# Fitting an antibody to a charged protein surface

How can an antibody grip a surface that water already solvates well? This site on a bacterial secondary thiamine-phosphate synthase enzyme lies mostly along strands and is rich in arginine, glutamate and serine. Covering such groups strips away their water, a cost the binder must repay.

The target sequence is: MQEFSLSTPAEGFIDITGKVNEALSASGIKNGICLVFVPHTTAGVTINENADPAVVTDMLAAFSLLVPDIAYRHQEGNSPAHIKASLVGSSVSLPVINGTMRLGTWQGIYFCEFDGPRRRRVCVSFVGG

The starting antibody variable domains are: VH: QVQLQESGPGLVKPSETLSLTCTVSGFPISPDEYHWVRQAPGKGLEWLGVISDTGSHSYNTPFTSRLTISVDTSKNQFSLKLSSVTAADTAVYYCARLDDRFDAHWGQGTLVTVSS VL: EIVLTQSPDFQSVTPKEKVTITCRASQSVGIFLHWYQQKPDQSPKLLIKHATTLLSGIPSRFSGSGSGTDFTLTINSLEAEDAATYYCQQGDEEPFTFGQGTKLEIK

Predicted starting complex, target first:
């Protein structure tokens, strides 16, 4: 298992595909499964389009509408971030074939920050096949 | 309330290994990053490295060959070893918790003198 | 490695005057720039995190501004107790780095 850290904005998606590619190269795995796990309750990870930045802008705007402003009980006041993190999920997995991740042309791996700015950790694990 | 305290020998001979321990108290060691920073007499602050509670670490470039930072979560401790020391390594050594979500927590610092 | 350059290195200041200390980063650190105060024989004390956020218990005469590469710590009405050395520190990219320090003395 490998880990890396990143600095995140107040809210946003950060393309971590490059960092995950570095972890894959360091692992020496040629075929198998790559697991990307976000060990945080107010951030997540997803695979989505990394070509047009408007896609992320639209997703963030839509998430703010999906998560209503209600009387939350959580003392830290960040319940919307917990909800958004749950909606995107805390992990993604994808095939590794011939030393490369099997991503579609437009796919990137995004770290999804909902309660920043912070220093955050990402875990990357590989299982060989 | 998180408190940090450095401990270890205050005098180390040249060419030997400087070894320090930081004890974290108040609450169990949390998922966080723990830092070592030093300050030579009359000089500025110099960041040495960081370790997470899982053992993942990063060192400042000049120290990559001499520095080892480790963590023992069962004892709520993390440690520093700096090998092949010279007089230039004489400094006050601080351990710190620099979580940018909360306040910074610094130990009181411990002077380590490198001398014959 | 991100180099932080503070200005000035040293300043002798009359009480109640405004003091400005600058910190310039060799590359952008976004808002991940923090200011510390250190008095003789004491540990550094965090004053401001994320360029502008004043920590609880720090007097309101302290303020921070800037983002990216250019940052400023301001003390609006200097008190005698503010005589200390001030450091900027970036926490954006490892290795983390400190500025060389700015020493303030009271005239």
């Amino acid at each position: 298992m490998q880990e890396f850290s990143l600095s995140t904005p107040a809210e946003g998606f950060i393309d971590i595909t490059g960092k995950v590619n570095e972890a894959l190269s360091a692992s020496g795995i040629k075929n198998g499964i790559c697991l990307v796990f976000v060990p945080h309750t107010t951030a997540g990870v997803t695979i989505n389009e990394n070509a047009d930045p408007a896609v992320v802008t639209d997703m963030l705007a839509a998430f703010s509408l999906l998560v209503p402003d209600i009387a939350y009980r959580h003392q830290e006041g960040n319940s919307p971030a917990h909800i958004k993190a749950s909606l995107v999920g805390s992990s993604v997995s994808l095939p590794v074939i011939n030393g490369t991740m099997r991503l579609g042309t437009w796919q990137g791996i995004y770290f999804c920050e909902f309660d920043g700015p912070r220093r955050r950790r990402v875990c990357v694990s590989f299982v060989g096949g | 309330q998180v408190q940090l305290q450095e401990s270890g020998p205050g005098l180390v001979k040249p060419s030997e290994t400087l070894s320090l321990t930081c004890t974290v108290s108040g609450f169990p060691i949390s998922p966080d990053e723990y830092h070592w920073v030093r300050q030579a007499p009359g000089k500025g602050l110099e960041w040495l490295g960081v370790i997470s509670d899982t053992g993942s670490h990063s060192y400042n470039t000049p120290f990559t060959s001499r520095l080892t930072i480790s963590v023992d979560t069962s004892k709520n401790q993390f440690s520093l070893k700096l090998s092949s020391v010279t007089a230039a390594d004489t400094a006050v050594y601080y351990c710190a918790r620099l979580d940018d979500r909360f306040d910074a927590h610094w130990g009181q610092g411990t002077l380590v003198t490198v001398s014959s | 490695e991100i180099v932080l350059t503070q200005s000035p290195d040293f300043q002798s200041v009359t009480p109640k005057e405004k003091v400005t200390i600058t910190c310039r980063a060799s590359q952008s650190v976004g808002i991940f720039l923090h200011w510390y105060q250190q008095k003789p024989d004491q540990s550094p004390k965090l004053l401001i995190k994320h360029a502008t956020t004043l920590l609880s218990g720090i007097p309101s005469r302290f303020s921070g501004s800037g983002s990216g590469t250019d940052f400023t710590l301001t003390i609006n009405s200097l008190e005698a107790e503010d005589a200390a050395t001030y450091y900027c520190q970036q926490g954006d990219e490892e290795p983390f780095t400190f500025g060389q320090g700015t020493k303030l003395e009271i005239k």

HC and LC mark the antibody's heavy and light chains, each numbered sequentially rather than by an antibody scheme. All structures and outcomes here are computed predictions, with no binding measurements behind them.

## LC aspartate 92 to glutamate

LC Asp92 hydrogen-bonds to target Ser7 through its side chain, and to target Ser7 and Arg119 through its backbone. What does glutamate do to target engagement?

It probably weakens it relative to the start. The mutant has no reliably predicted pose, but the extra methylene may carry the carboxylate past its partner.

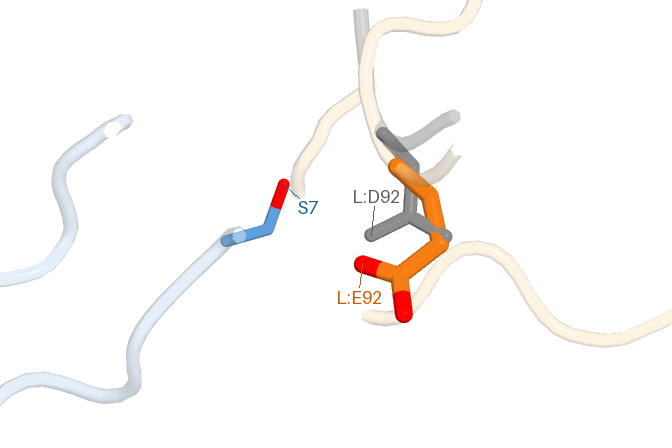
LC aspartate 92 (gray) to glutamate (orange), with target Ser7 (blue). Each close-up shows one of several predicted models, with close polar atoms joined by dashes; the text follows the consensus of the predictions, so the two can differ.

## HC arginine 101 to isoleucine

HC Arg101 forms a salt bridge with target Glu76 and lies against target Arg118 despite their like charges. True or false: isoleucine would favor binding.

False; it is predicted to disfavor binding. Its contacts are uncertain, though a short, uncharged side chain may be a poor neighbor for the target glutamate.

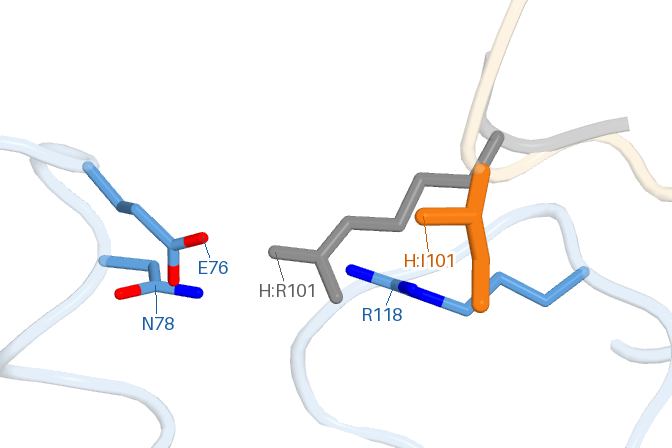
HC arginine 101 to isoleucine, with target Glu76, Asn78 and Arg118.

## HC serine 52 to aspartate

HC Ser52 touches target Arg121 and hydrogen-bonds to it. Does the aspartate mutant retain, exceed or fall short of the starting design's predicted binding?

It falls short, and no dependable pose emerges. Although an acid could pair with the arginine, repulsion from nearby target Glu3 and HC Asp53 may outweigh that attraction.

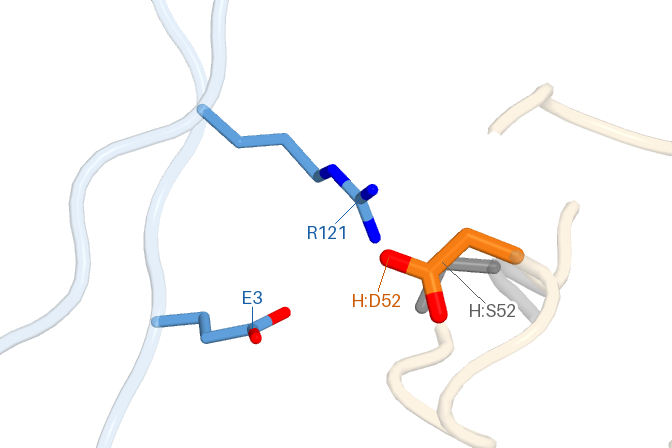
HC serine 52 to aspartate, laid onto the earlier design's pose, with target Glu3 and Arg121.

## HC aspartate 100 to glycine

HC Asp100 rests against target Arg118 and hydrogen-bonds to the backbone of target Arg119. What follows for engagement if it becomes glycine?

Engagement probably weakens. The mutant cannot be placed with confidence, but glycine removes a negative charge beside the arginines and may also loosen the loop.

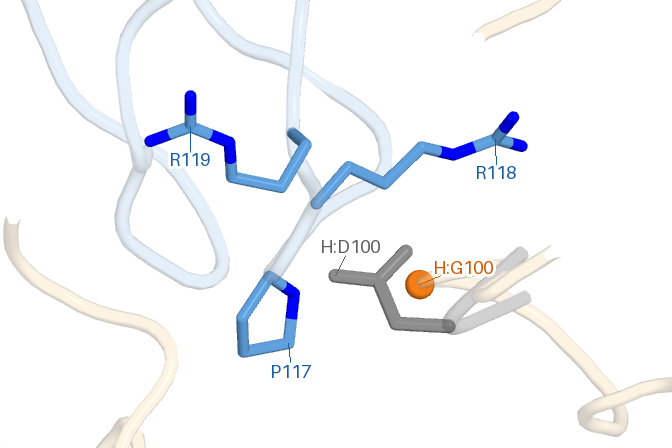
HC aspartate 100 to glycine, with target Pro117, Arg118 and Arg119.

## HC arginine 101 to tryptophan

The start remains the best design so far, with HC Arg101 pairing with target Glu76 and touching target Arg118. True or false: tryptophan would favor binding.

False; modelled binding declines, and the pose is unresolved. As both isoleucine and tryptophan fare worse, hydrophobic bulk seems a poor substitute for a flexible, positive side chain.

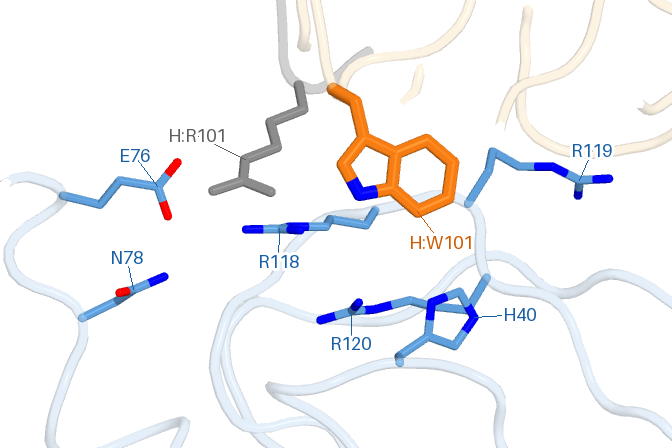
HC arginine 101 to tryptophan, laid onto the earlier design's pose, with target residues including Glu76 and Arg118.

## HC aspartate 103 to asparagine

HC Asp103, in the third HC binding loop, makes no steady contact with the target. Does the asparagine mutant match, exceed or fall short of the best design so far?

It far exceeds it in predicted binding, and the mutation is carried forward. HC Asn103 makes no steady contact either, but the interface shifts. HC Glu33 now lies against target Arg119 in a salt bridge, and the HC Asp32 backbone hydrogen-bonds to target Arg121. HC Asp100 gives up its side-chain bond to the target Arg119 backbone, while LC Phe32 leaves target Pro117 and Arg118. Removing the charge may act indirectly, by changing how the loop sits.

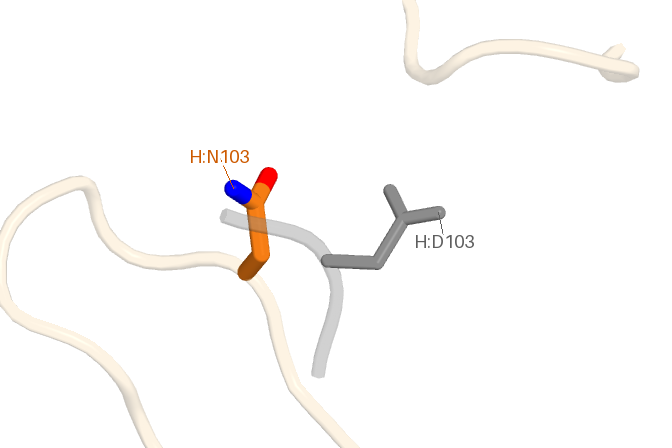
HC aspartate 103 to asparagine, with the old binder laid onto the new pose and no target residue close enough to draw.

## HC phenylalanine 102 to isoleucine

In the best design so far, HC Phe102 lies against target Arg119. How does isoleucine affect engagement?

Engagement is probably far weaker. Isoleucine makes no lasting target contact, and the salt bridges from HC Glu33 to target Arg119 and HC Asp100 to target Arg118 disappear. Contacts return between HC Ser52 and target Arg121, and between LC Phe32 and target Pro117, without compensating. The ring may hold the arginine in position for charge pairing.

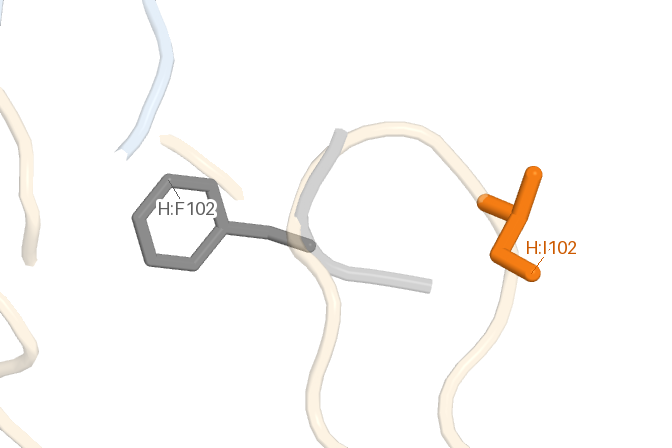
HC phenylalanine 102 to isoleucine, with the old binder laid onto the new pose and no target residue close enough to draw.

## HC serine 56 to threonine

HC Ser56 touches target Glu3 and hydrogen-bonds to its backbone. True or false: threonine would favor binding.

False; predicted binding is about the same, so serine stays. Threonine bonds to the glutamate's side chain instead, apparently an even trade.

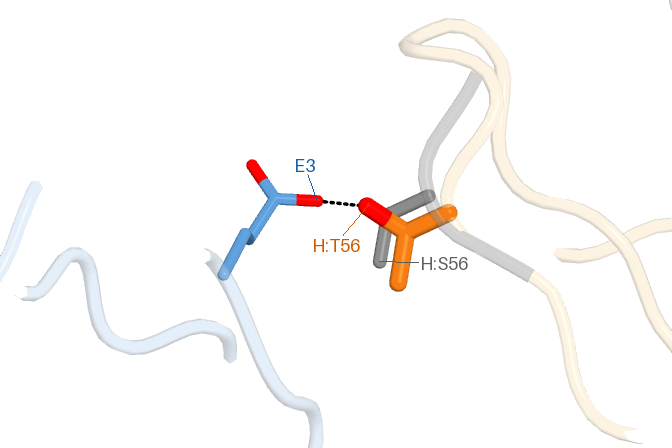
HC serine 56 to threonine, with target Glu3.

## HC serine 52 to tryptophan

HC Ser52 now hydrogen-bonds to target Glu3. Does the tryptophan mutant retain, exceed or fall short of the expected binding of the best design so far?

It roughly retains it and is not adopted. Tryptophan contacts target Ser5 and Arg121, hydrogen-bonding to the serine. Contacts form elsewhere with target Glu3, Pro9 and Arg119, but losses include the HC Asp32 bond to target Arg121 and the LC Glu94 salt bridge to target Arg119. Gains and losses seem to cancel.

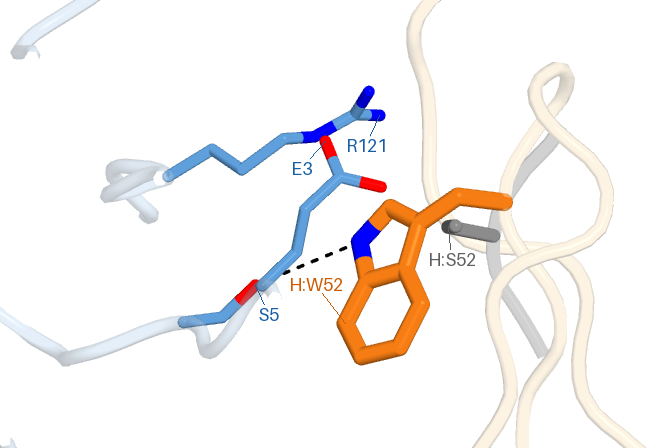
HC serine 52 to tryptophan, with target Glu3, Ser5 and Arg121.

## LC glycine 91 to serine

The backbone of LC Gly91 hydrogen-bonds to target Ser7. What is the consequence of serine for engagement?

Engagement is probably stronger, and the mutation is kept. The backbone bond persists, LC Phe32 reaches target Pro9, and HC Glu33 loses its close packing with target Arg119. Serine may steady the loop by restricting its backbone, though the contacts alone do not explain the gain.

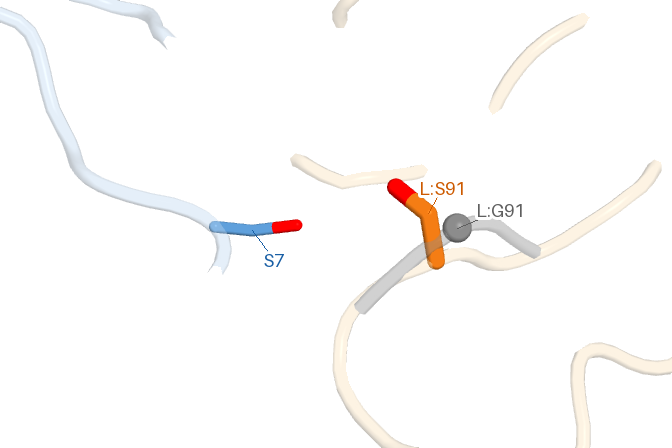
LC glycine 91 to serine, with target Ser7.

## LC phenylalanine 32 to glutamine

LC Phe32 covers target Ser7, Thr8 and Pro9. True or false: glutamine would favor binding.

False; computed binding is essentially unaffected, and phenylalanine stays. Glutamine still touches target Ser7 and hydrogen-bonds to the target Thr8 backbone, which may make up for the lost ring.

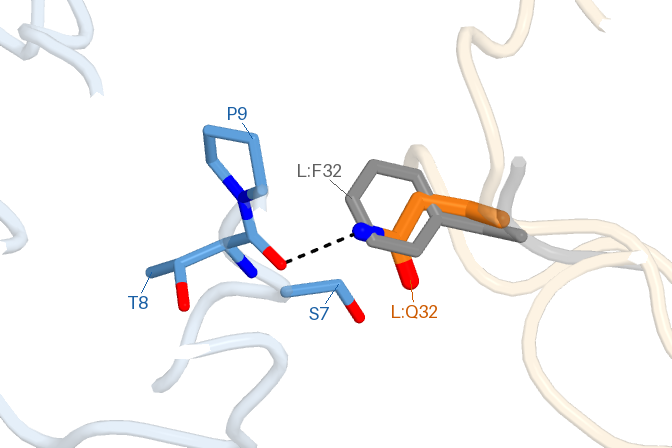
LC phenylalanine 32 to glutamine, with target Ser7, Thr8 and Pro9.

## LC phenylalanine 96 to glutamine

LC Phe96 presses against target Arg119. Does the glutamine mutant equal, surpass or trail the best design so far?

It trails in predicted binding. Glutamine only grazes the arginine, and HC Phe102 loses contact with it, although HC Glu33 moves closer. The HC Pro31 backbone bond to target Arg121 also goes. Target Arg119 appears to prefer broad aromatic neighbors.

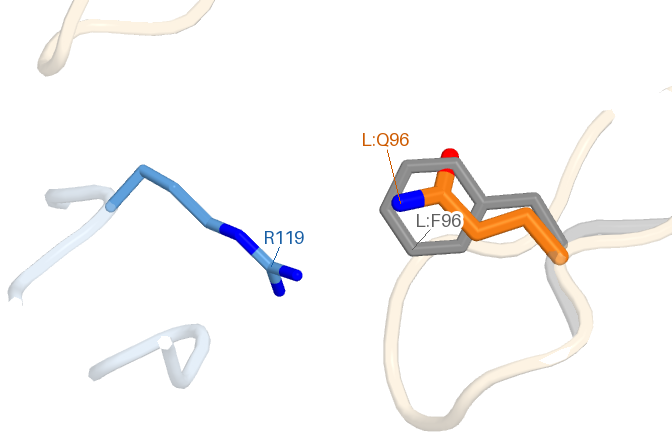
LC phenylalanine 96 to glutamine, with target Arg119.

## HC aspartate 99 to arginine

HC Asp99 makes only glancing contact with target Arg119. What does arginine here mean for engagement?

Engagement is probably much weaker. With no trustworthy pose, the cause is uncertain, but reversing a charge beside the target's arginines plausibly turns attraction into repulsion.

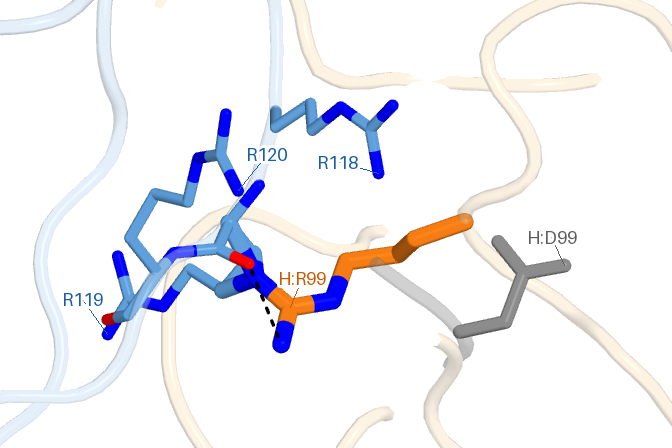
HC aspartate 99 to arginine, with target Arg118, Arg119 and Arg120.

## HC arginine 101 to lysine

HC Arg101 now forms salt bridges with target Glu76 and Asp115 while lying along target Arg118. True or false: lysine would favor binding.

False; expected binding hardly changes, and arginine stays. Lysine remains against target Arg118 but lacks the salt bridges, while HC Glu33 regains packing with target Arg119. Set beside the earlier isoleucine and tryptophan mutants, this suggests that a long, positive side chain matters more than any particular bridge.

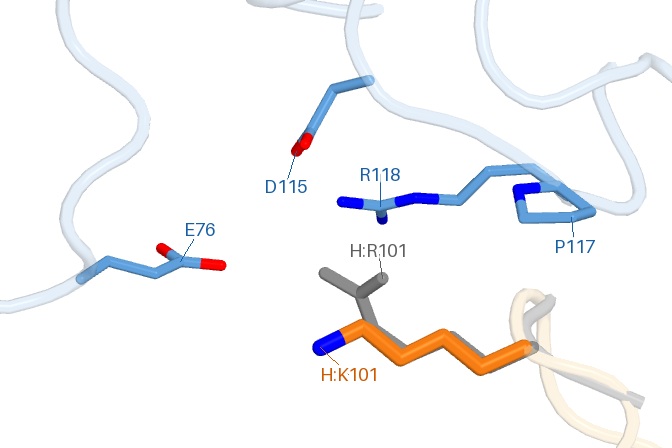
HC arginine 101 to lysine, with target Glu76, Asp115, Pro117 and Arg118.

## HC proline 31 to tryptophan

HC Pro31 hydrogen-bonds through its backbone to target Arg121. Does the tryptophan mutant retain, exceed or fall short of the modelled binding of the best design so far?

It retains about the same level, so proline stays. Tryptophan preserves the backbone bond and adds contact with target Pro39 and Arg121. The added surface evidently contributes little.

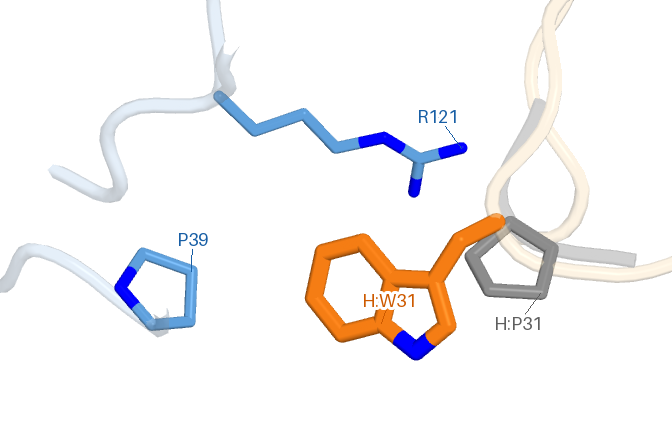
HC proline 31 to tryptophan, with target Pro39 and Arg121.

## HC aspartate 32 to tyrosine

HC Asp32 also hydrogen-bonds to target Arg121 through its backbone. How does engagement respond to tyrosine?

It probably weakens sharply. Tyrosine merely brushes that arginine, and HC Phe102 leaves target Arg119. HC Asp100 loses its salt bridge to target Arg118 and bonds to the target Arg119 backbone through its side chain instead of its own backbone. Added bulk or lost charge may disturb the neighboring loop.

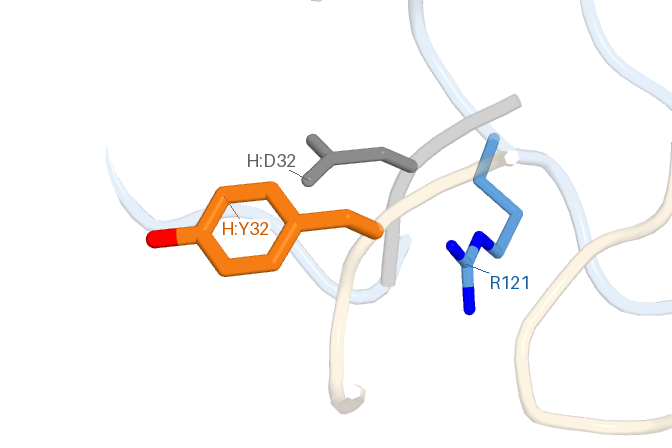
HC aspartate 32 to tyrosine, with target Arg121.

## HC serine 52 to leucine

HC Ser52 still hydrogen-bonds to target Glu3. True or false: leucine would favor binding.

True, by prediction, and the mutation is kept. Leucine nestles against target Glu3 and Arg121, and HC Leu98 meets target Arg119. The HC Pro31 bond to target Arg121 and the LC Glu94 salt bridge to target Arg119 are lost. Leucine may suit the hydrocarbon stems of its charged neighbors, whereas aspartate adds an unwelcome charge and tryptophan's bulk costs as much as it gains.

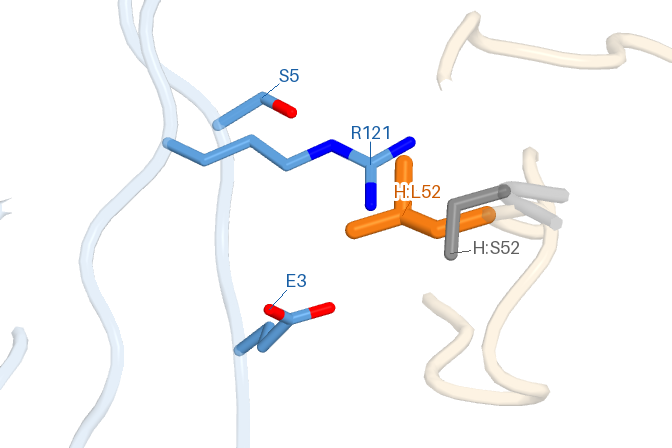
HC serine 52 to leucine, with target Glu3, Ser5 and Arg121.

## The resulting design

The best design overall combines HC aspartate 103 to asparagine, LC glycine 91 to serine and HC serine 52 to leucine. It ranks far above the start in predicted binding, and its interface is modelled with confidence.

Its sequences are: VH: QVQLQESGPGLVKPSETLSLTCTVSGFPISPDEYHWVRQAPGKGLEWLGVILDTGSHSYNTPFTSRLTISVDTSKNQFSLKLSSVTAADTAVYYCARLDDRFNAHWGQGTLVTVSS VL: EIVLTQSPDFQSVTPKEKVTITCRASQSVGIFLHWYQQKPDQSPKLLIKHATTLLSGIPSRFSGSGSGTDFTLTINSLEAEDAATYYCQQSDEEPFTFGQGTKLEIK

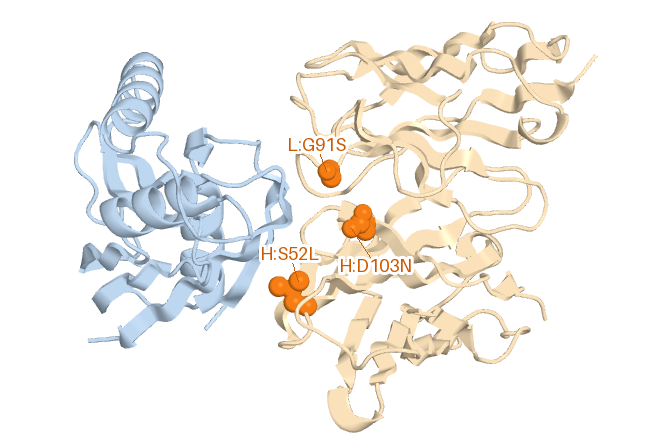
The whole final complex, with the target pale blue, the binder pale orange and the side chains that differ from the start as orange spheres.

## What this target wants from a binder

The predictions favor meeting the target's arginines with both acids and nonpolar surfaces. Target Arg119 pairs with HC Glu33 and is flanked by HC Leu98, HC Phe102 and LC Phe96, where both rings are worth keeping. Target Arg118 pairs with HC Asp100. Target Arg121 meets HC Asp53, the HC Asp32 backbone and HC Leu52, where a medium-sized aliphatic side chain fares best. Near target Glu76, HC position 101 prefers a long, positive side chain.

Hydroxyls serve the polar strand: HC Thr54 and Ser56 bond to target Glu3, and in the final model LC Ser91 bonds to target Ser7 through both side chain and backbone. HC position 103 favors neutral asparagine over aspartate despite making no steady contact. HC positions 31 and 56 and LC position 32 tolerate the mutations tried.

The predictions disfavor an acid at HC position 52, hydrophobic residues at HC position 101 and, at least in the starting design, a longer acid at LC position 92. They also warn against trading HC Asp32 for a bulky ring, HC Asp99 for a positive charge or HC Asp100 for glycine.